# How a Helical Minibinder Meets a DndE Family Protein

We start with a 66-residue minibinder that lays two helices against its target, a DndE family protein from Erysipelotrichales, possibly a single domain of it.

Here is the starting design: VKLSEKEKKERLDLEIEYLLLKRLKKALKKIIKSKKSSREIKEIARAFVEILEKLMDKIEEELRKN

And here is the target: MVQRIKISNKATDYLDKMQNKLHLSSKAAILRICISLSLNDSTLLNGTFLYDNNNGFDISLDTLFGDYSVFFEGLIKNHYKKEMTDKEYVEQVIGHIERGIVILYGEFATTNTTHELIKRLVDDYR

On the binder's first helix, Leu12, Ile16, Leu19, Leu20 and Leu24 cover a largely hydrophobic surface that includes target Leu24, Ile33, Tyr68, Phe72 and Ile118. Binder Asp13, Glu17, Arg23, Lys26 and Lys30 add hydrogen bonds. From the second helix, Phe48, Ile51 and Leu52 gather around target Phe71.

All structures and binding changes here are computed, and none has been checked by measurement. Each step mutates the current lead, our best binder so far, and only improvements carry forward.

## Step 1: D13Y and K22R

Basically, D13Y with K22R pushes predicted binding far downward. In the current lead, Asp13 hydrogen-bonds to target Ser25, and Lys22 rests on target Val122. The variant has no reliable placement, so we cannot read its contacts. Tyrosine may be too bulky, but either mutation could be responsible.

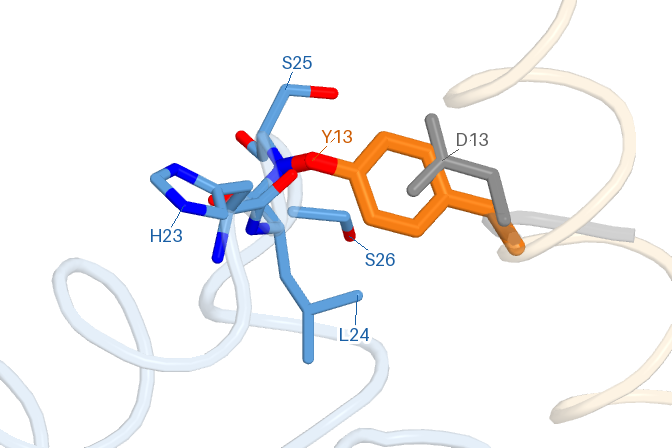
D13Y, with the old side chain gray, the new one orange, and target His23, Leu24, Ser25 and Ser26 blue. In every panel, a dashed line is a polar contact in that particular model; the text goes by what most predictions agree on, which may be fewer bonds.

## Step 2: L24M and K30Q

When L24M and K30Q are applied, binding is expected to weaken sharply. Binder Leu24 originally meets target Phe72, while Lys30 hydrogen-bonds to target Asn40. Methionine is still hydrophobic and glutamine can still hydrogen-bond, yet no convincing complex emerges.

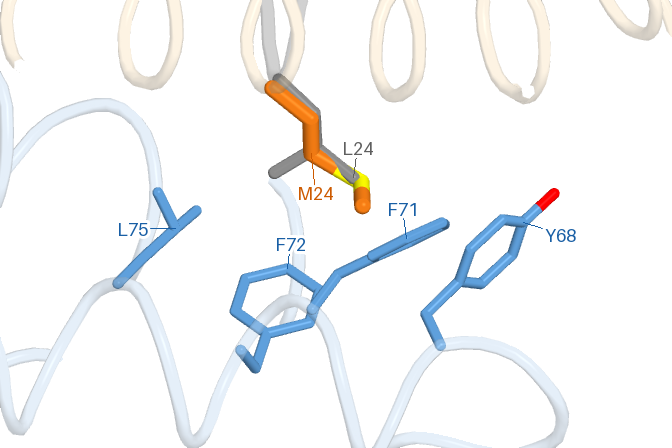
L24M beside target Tyr68, Phe71, Phe72 and Leu75.

## Step 3: L19Y and L24V

For the L19Y and L24V variant, predicted binding strength shrinks greatly. Binder Leu19 normally nestles among target Ile33, Leu121 and Val122. Tyrosine might crowd that patch, and valine might fall short of target Phe72, but the new arrangement is too uncertain to tell.

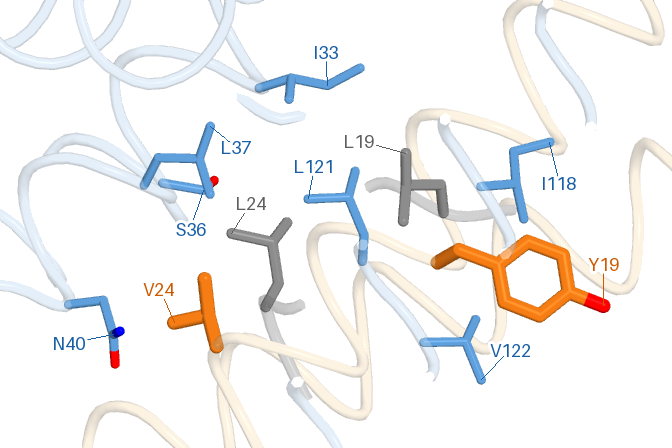
L19Y and L24V, with target residues including Ile33, Ser36, Leu121 and Val122.

## Step 4: E15S and L19Y

E15S with L19Y pushes modelled binding steeply downward. Binder Glu15 only grazes target Ile118, and the variant finds no dependable position. Since L19Y appears again, I suspect that its large, hydroxyl-bearing ring suits the aliphatic patch poorly, though neither step isolates it.

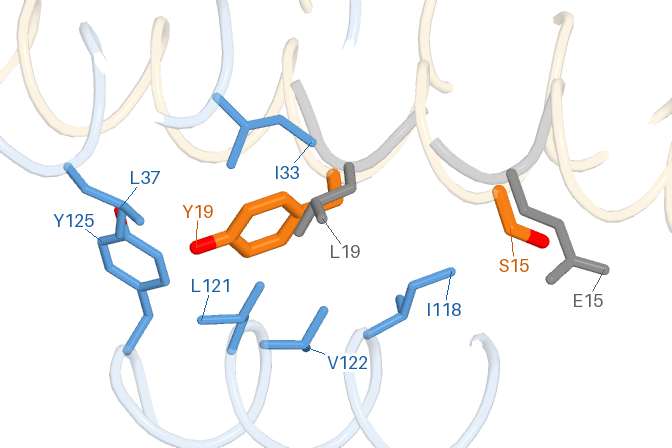
L19Y and E15S, with target residues including Ile33, Ile118, Leu121 and Val122.

## Step 5: L24W

When L24W is applied, the predicted hold on the target weakens drastically. Leucine sat against target Phe72, whereas with tryptophan the binder cannot be placed with confidence. Hydrophobicity alone seems insufficient, and shape probably matters.

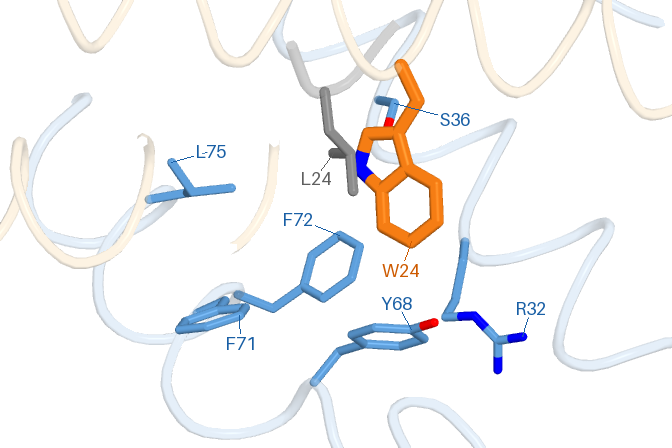
L24W among target Arg32, Ser36, Tyr68, Phe71, Phe72 and Leu75.

## Step 6: D13L

For the D13L variant, computed binding strength shrinks severely. Leucine is close to aspartate in size, but its side chain cannot hydrogen-bond to target Ser25. That loss plausibly explains why no trustworthy pose remains.

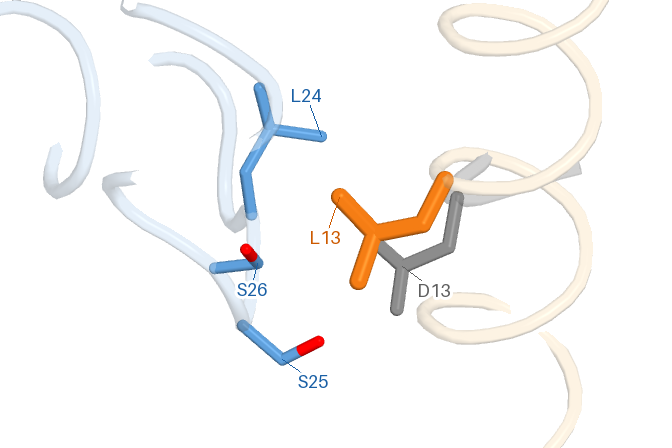
D13L laid onto the earlier design's pose, near target Leu24, Ser25 and Ser26.

## Step 7: I41T and F48I

Basically, I41T with F48I sends predicted binding a long way down. On the second helix, binder Ile41 merely brushes target Asn78, while Phe48 covers target Val70 and Phe71. Losing that ring seems the likelier cause, although the paired mutations and uncertain pose leave this open.

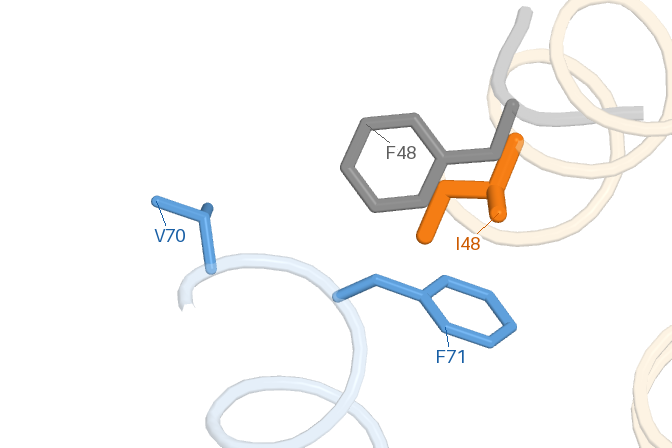
F48I beside target Val70 and Phe71.

## Step 8: D13S

When D13S is applied, binding is expected to weaken greatly. Serine could in principle hydrogen-bond to target Ser25, yet the binder's position becomes doubtful. Perhaps this site needs aspartate's reach or charge as well as its polarity.

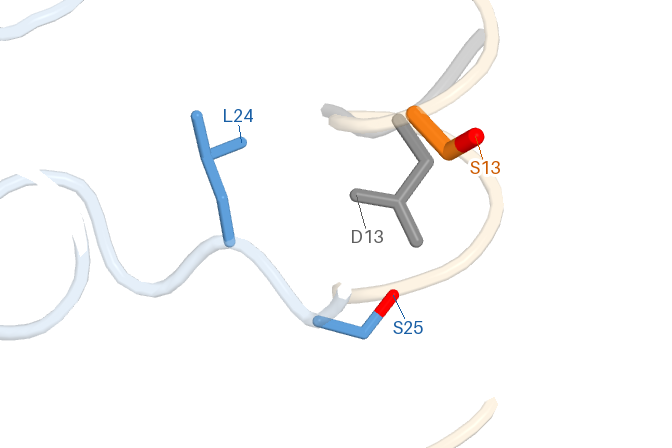
D13S superimposed on the earlier design's pose, with target Leu24 and Ser25.

## Step 9: D13E and E15D

For the D13E and E15D variant, predicted binding strength shrinks. Glu13 keeps the hydrogen bond to target Ser25, and Asp15 still skims target Ile118. Farther along, however, binder Arg23 and Lys26 lose their bonds to the backbone of target Leu121 and Asp124. The longer acid at 13 may nudge the helix, though E15D could contribute.

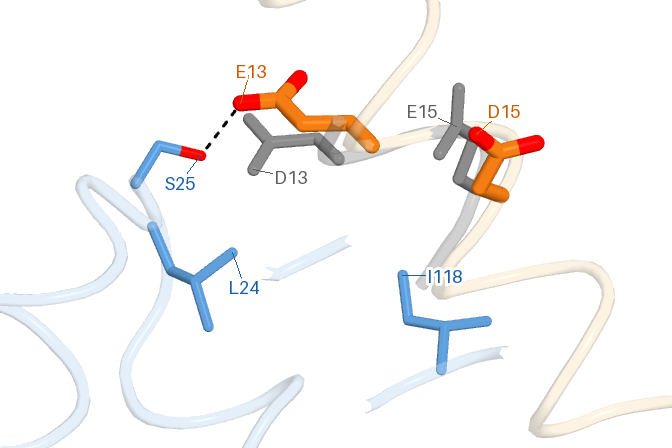
D13E and E15D with target Leu24, Ser25 and Ile118.

## Step 10: L12F and I31L

L12F with I31L drives computed binding sharply downward. Binder Leu12 lies against target Leu24 and Thr114, whereas Ile31 hardly reaches target Leu75 and Asn78. Phenylalanine may overfill its site, but without a credible new pose, that is only an inference.

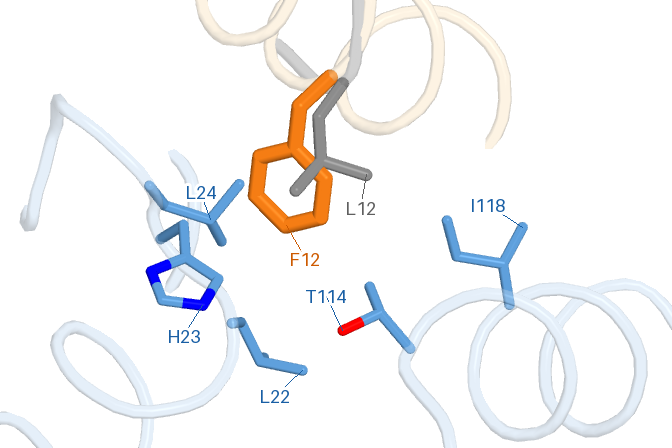
L12F laid onto the earlier design's pose, among target Leu22, His23, Leu24, Thr114 and Ile118.

## Step 11: L24M

When L24M is applied alone, predicted binding weakens greatly. Methionine leans on target Phe71, where leucine met Phe72, and binder Arg23 and Lys26 lose their bonds to the target backbone. The longer, unbranched chain may reseat the helix. This mutation could account for step 2 by itself.

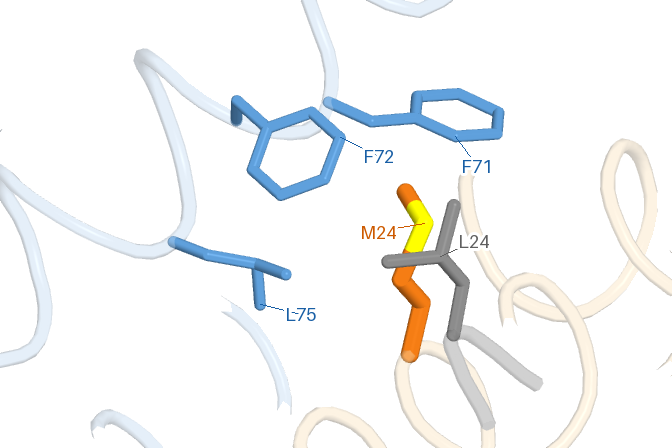
L24M with target Phe71, Phe72 and Leu75.

## Step 12: L20E and L52F

For the L20E and L52F variant, modelled binding strength plunges. Binder Leu20 is surrounded by target Arg32, Ile33, Tyr68 and Phe72, and Leu52 touches target Phe71. The variant yields no clear pose. Burying a charge at 20 is probably costly, even near an arginine, but L52F may share the blame.

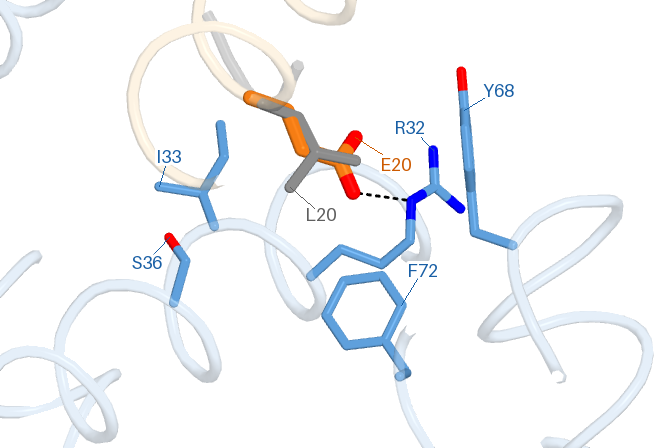
L20E among target Arg32, Ile33, Ser36, Tyr68 and Phe72.

## Step 13: K26F

Basically, K26F pushes predicted binding upward. Lysine's hydrogen bond to the backbone of target Asp124 gives way to a phenyl ring against target Tyr125. Binder Arg23 also gains packing and a hydrogen bond with that tyrosine, while Leu28 leaves target Phe71. Engaging Tyr125 apparently outweighs the losses, and K26F joins the current lead.

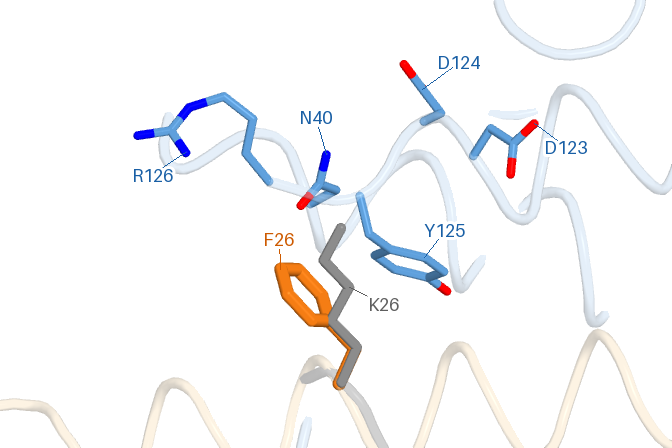
K26F near target Asn40, Asp123, Asp124, Tyr125 and Arg126.

## Step 14: E17D and L52I

When E17D and L52I are applied, binding is expected to strengthen. Both positions keep their partners: Asp17 touches and hydrogen-bonds to target Tyr68, and Ile52 meets target Phe71. Binder Leu24 now also reaches target Phe71 and Leu75, though Arg23 loses its hydrogen bond to target Tyr125. The shorter acid, the shifted branch or both may let the helices settle more snugly. We keep both mutations.

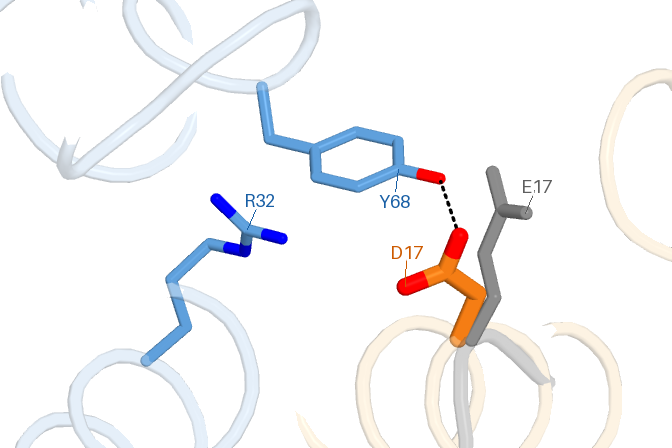
E17D beside target Arg32 and Tyr68.

## Step 15: K9E and L19N

For the K9E and L19N variant, predicted binding strength shrinks dramatically. Binder Lys9 scarcely meets target His23, but Leu19 fits among target Ile33, Ile118, Leu121 and Val122. The new placement is unreliable. A polar amide probably suits that greasy patch poorly, although the charge reversal could matter too.

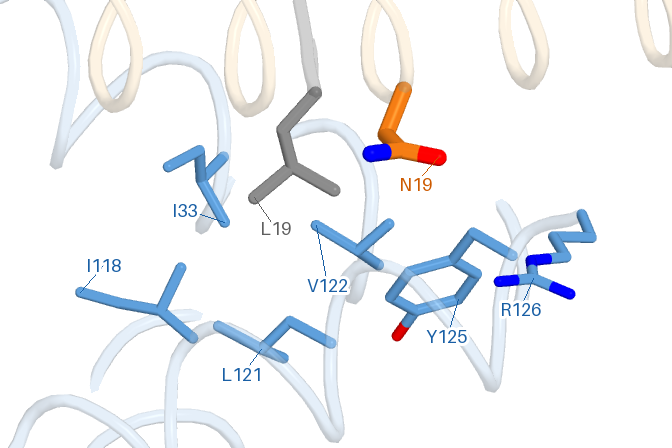
L19N with target Ile33, Ile118, Leu121, Val122, Tyr125 and Arg126.

## Step 16: L24I and F26L

Basically, L24I with F26L pushes computed binding far downward. Ile24 retains target Phe71, Phe72 and Leu75, and Leu26 retains target Tyr125. The partners are unchanged, so the contacts do not explain the drop.

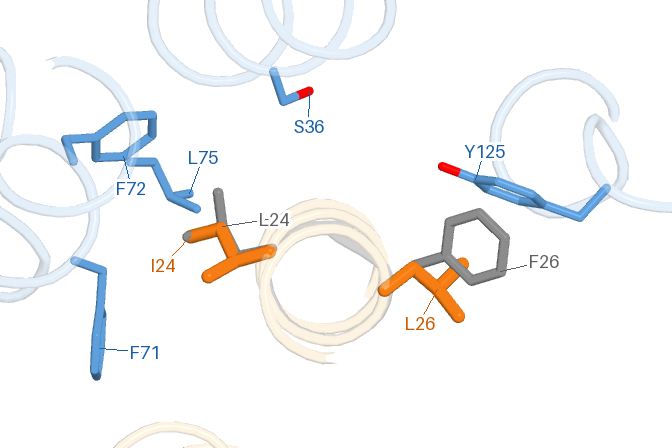
L24I and F26L with target Ser36, Phe71, Phe72, Leu75 and Tyr125.

## Step 17: F26L and I41Y

When F26L and I41Y are applied, binding is predicted to weaken. Leu26 still meets target Tyr125, and Tyr41, like isoleucine, only grazes target Asn78. This step shares F26L with the previous one, which suggests that a ring matches Tyr125 better than leucine does, without proving it.

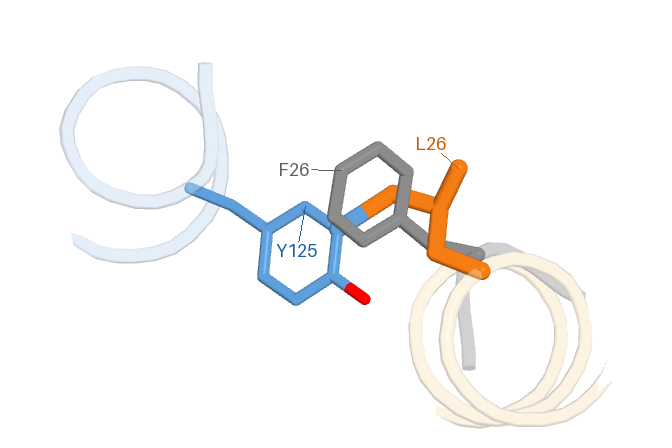
F26L beside target Tyr125.

## Step 18: F48Y

For the F48Y variant, predicted binding strength persists at about the same level. Tyrosine covers target Val70 and Phe71 just as phenylalanine does, so the ring seems to do the work and the hydroxyl adds little. The current lead keeps Phe48.

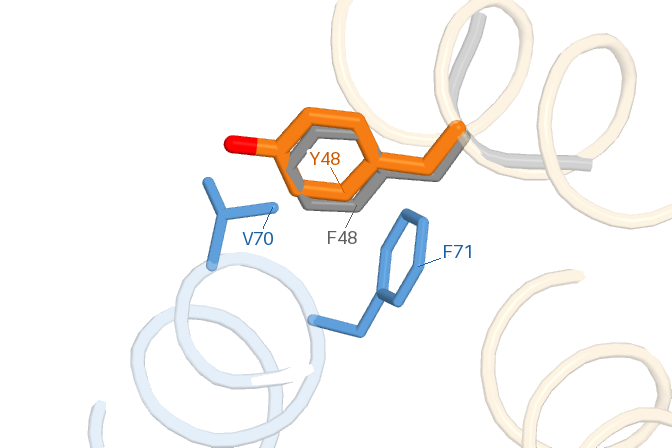
F48Y with target Val70 and Phe71.

## Step 19: K22T and R23I

Basically, K22T with R23I pushes modelled binding upward. Position 22 trades target Val122 for Tyr125. Ile23 gives up arginine's hydrogen bonds to target Ser36 and the Leu121 backbone, but lies against Ser36, Leu37 and Tyr125, and its own backbone bonds to target Asn40.

The backbone of binder Ala27 also bonds to Asn40, and binder Lys30 gains a bond to that residue's backbone. Binder Leu24 exchanges target Phe71 and Leu75 for Ser36, and binder Ile31 leaves target Asn78. Shorter side chains may let the helix approach Asn40, though we cannot divide the credit. Both mutations stay.

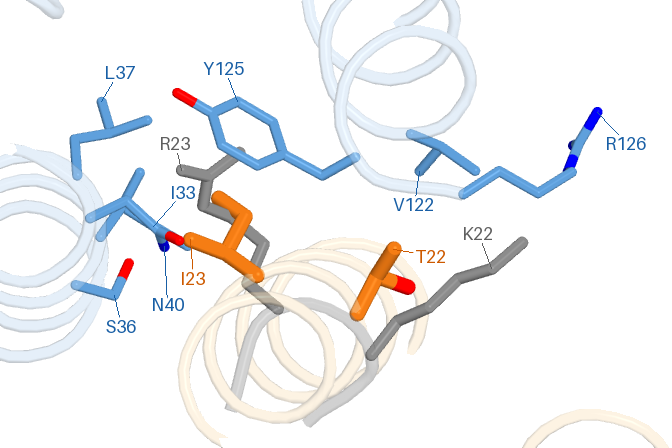
R23I and K22T, with target residues including Ser36, Leu37, Asn40, Val122 and Tyr125.

## What this target wants

The best design carries E17D, K22T, R23I, K26F and L52I. It is predicted to bind far better than the start, with a confidently modelled interface.

Here is its sequence: VKLSEKEKKERLDLEIDYLLLTILKFALKKIIKSKKSSREIKEIARAFVEIIEKLMDKIEEELRKN

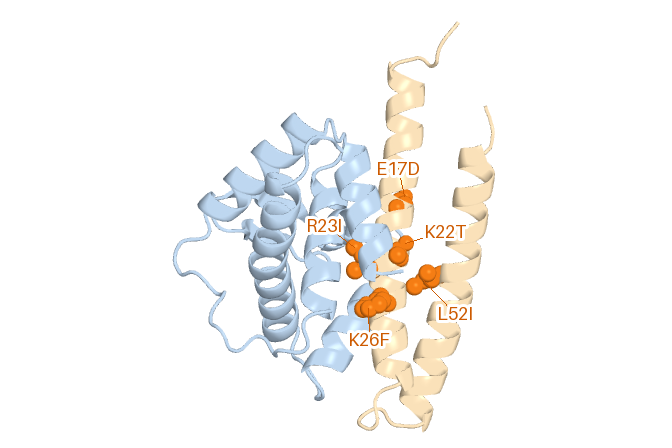
The final complex, with the target pale blue, the binder pale orange, and side chains that differ from the start as orange spheres.

The predictions favor an aliphatic stripe of binder Leu12, Ile16, Leu19, Leu20 and Leu24. The evidence is clearest at 24, where methionine and tryptophan each do great harm alone. On the second helix, they favor an aromatic ring at 48, with isoleucines at 51 and 52, against target Phe71.

They also favor short acids, with Asp13 facing target Ser25 and, less certainly, Asp17 facing target Tyr68. Around target Tyr125, they prefer binder Phe26 and the compact pair Thr22 and Ile23, while Lys30 and the binder's backbone hydrogen-bond to target Asn40.

Finally, they argue against replacing binder Asp13 or Leu24, even conservatively. Paired mutations suggest also avoiding extra bulk at 12, large or polar residues at 19, an acid at 20, and loss of the rings at 26 and 48.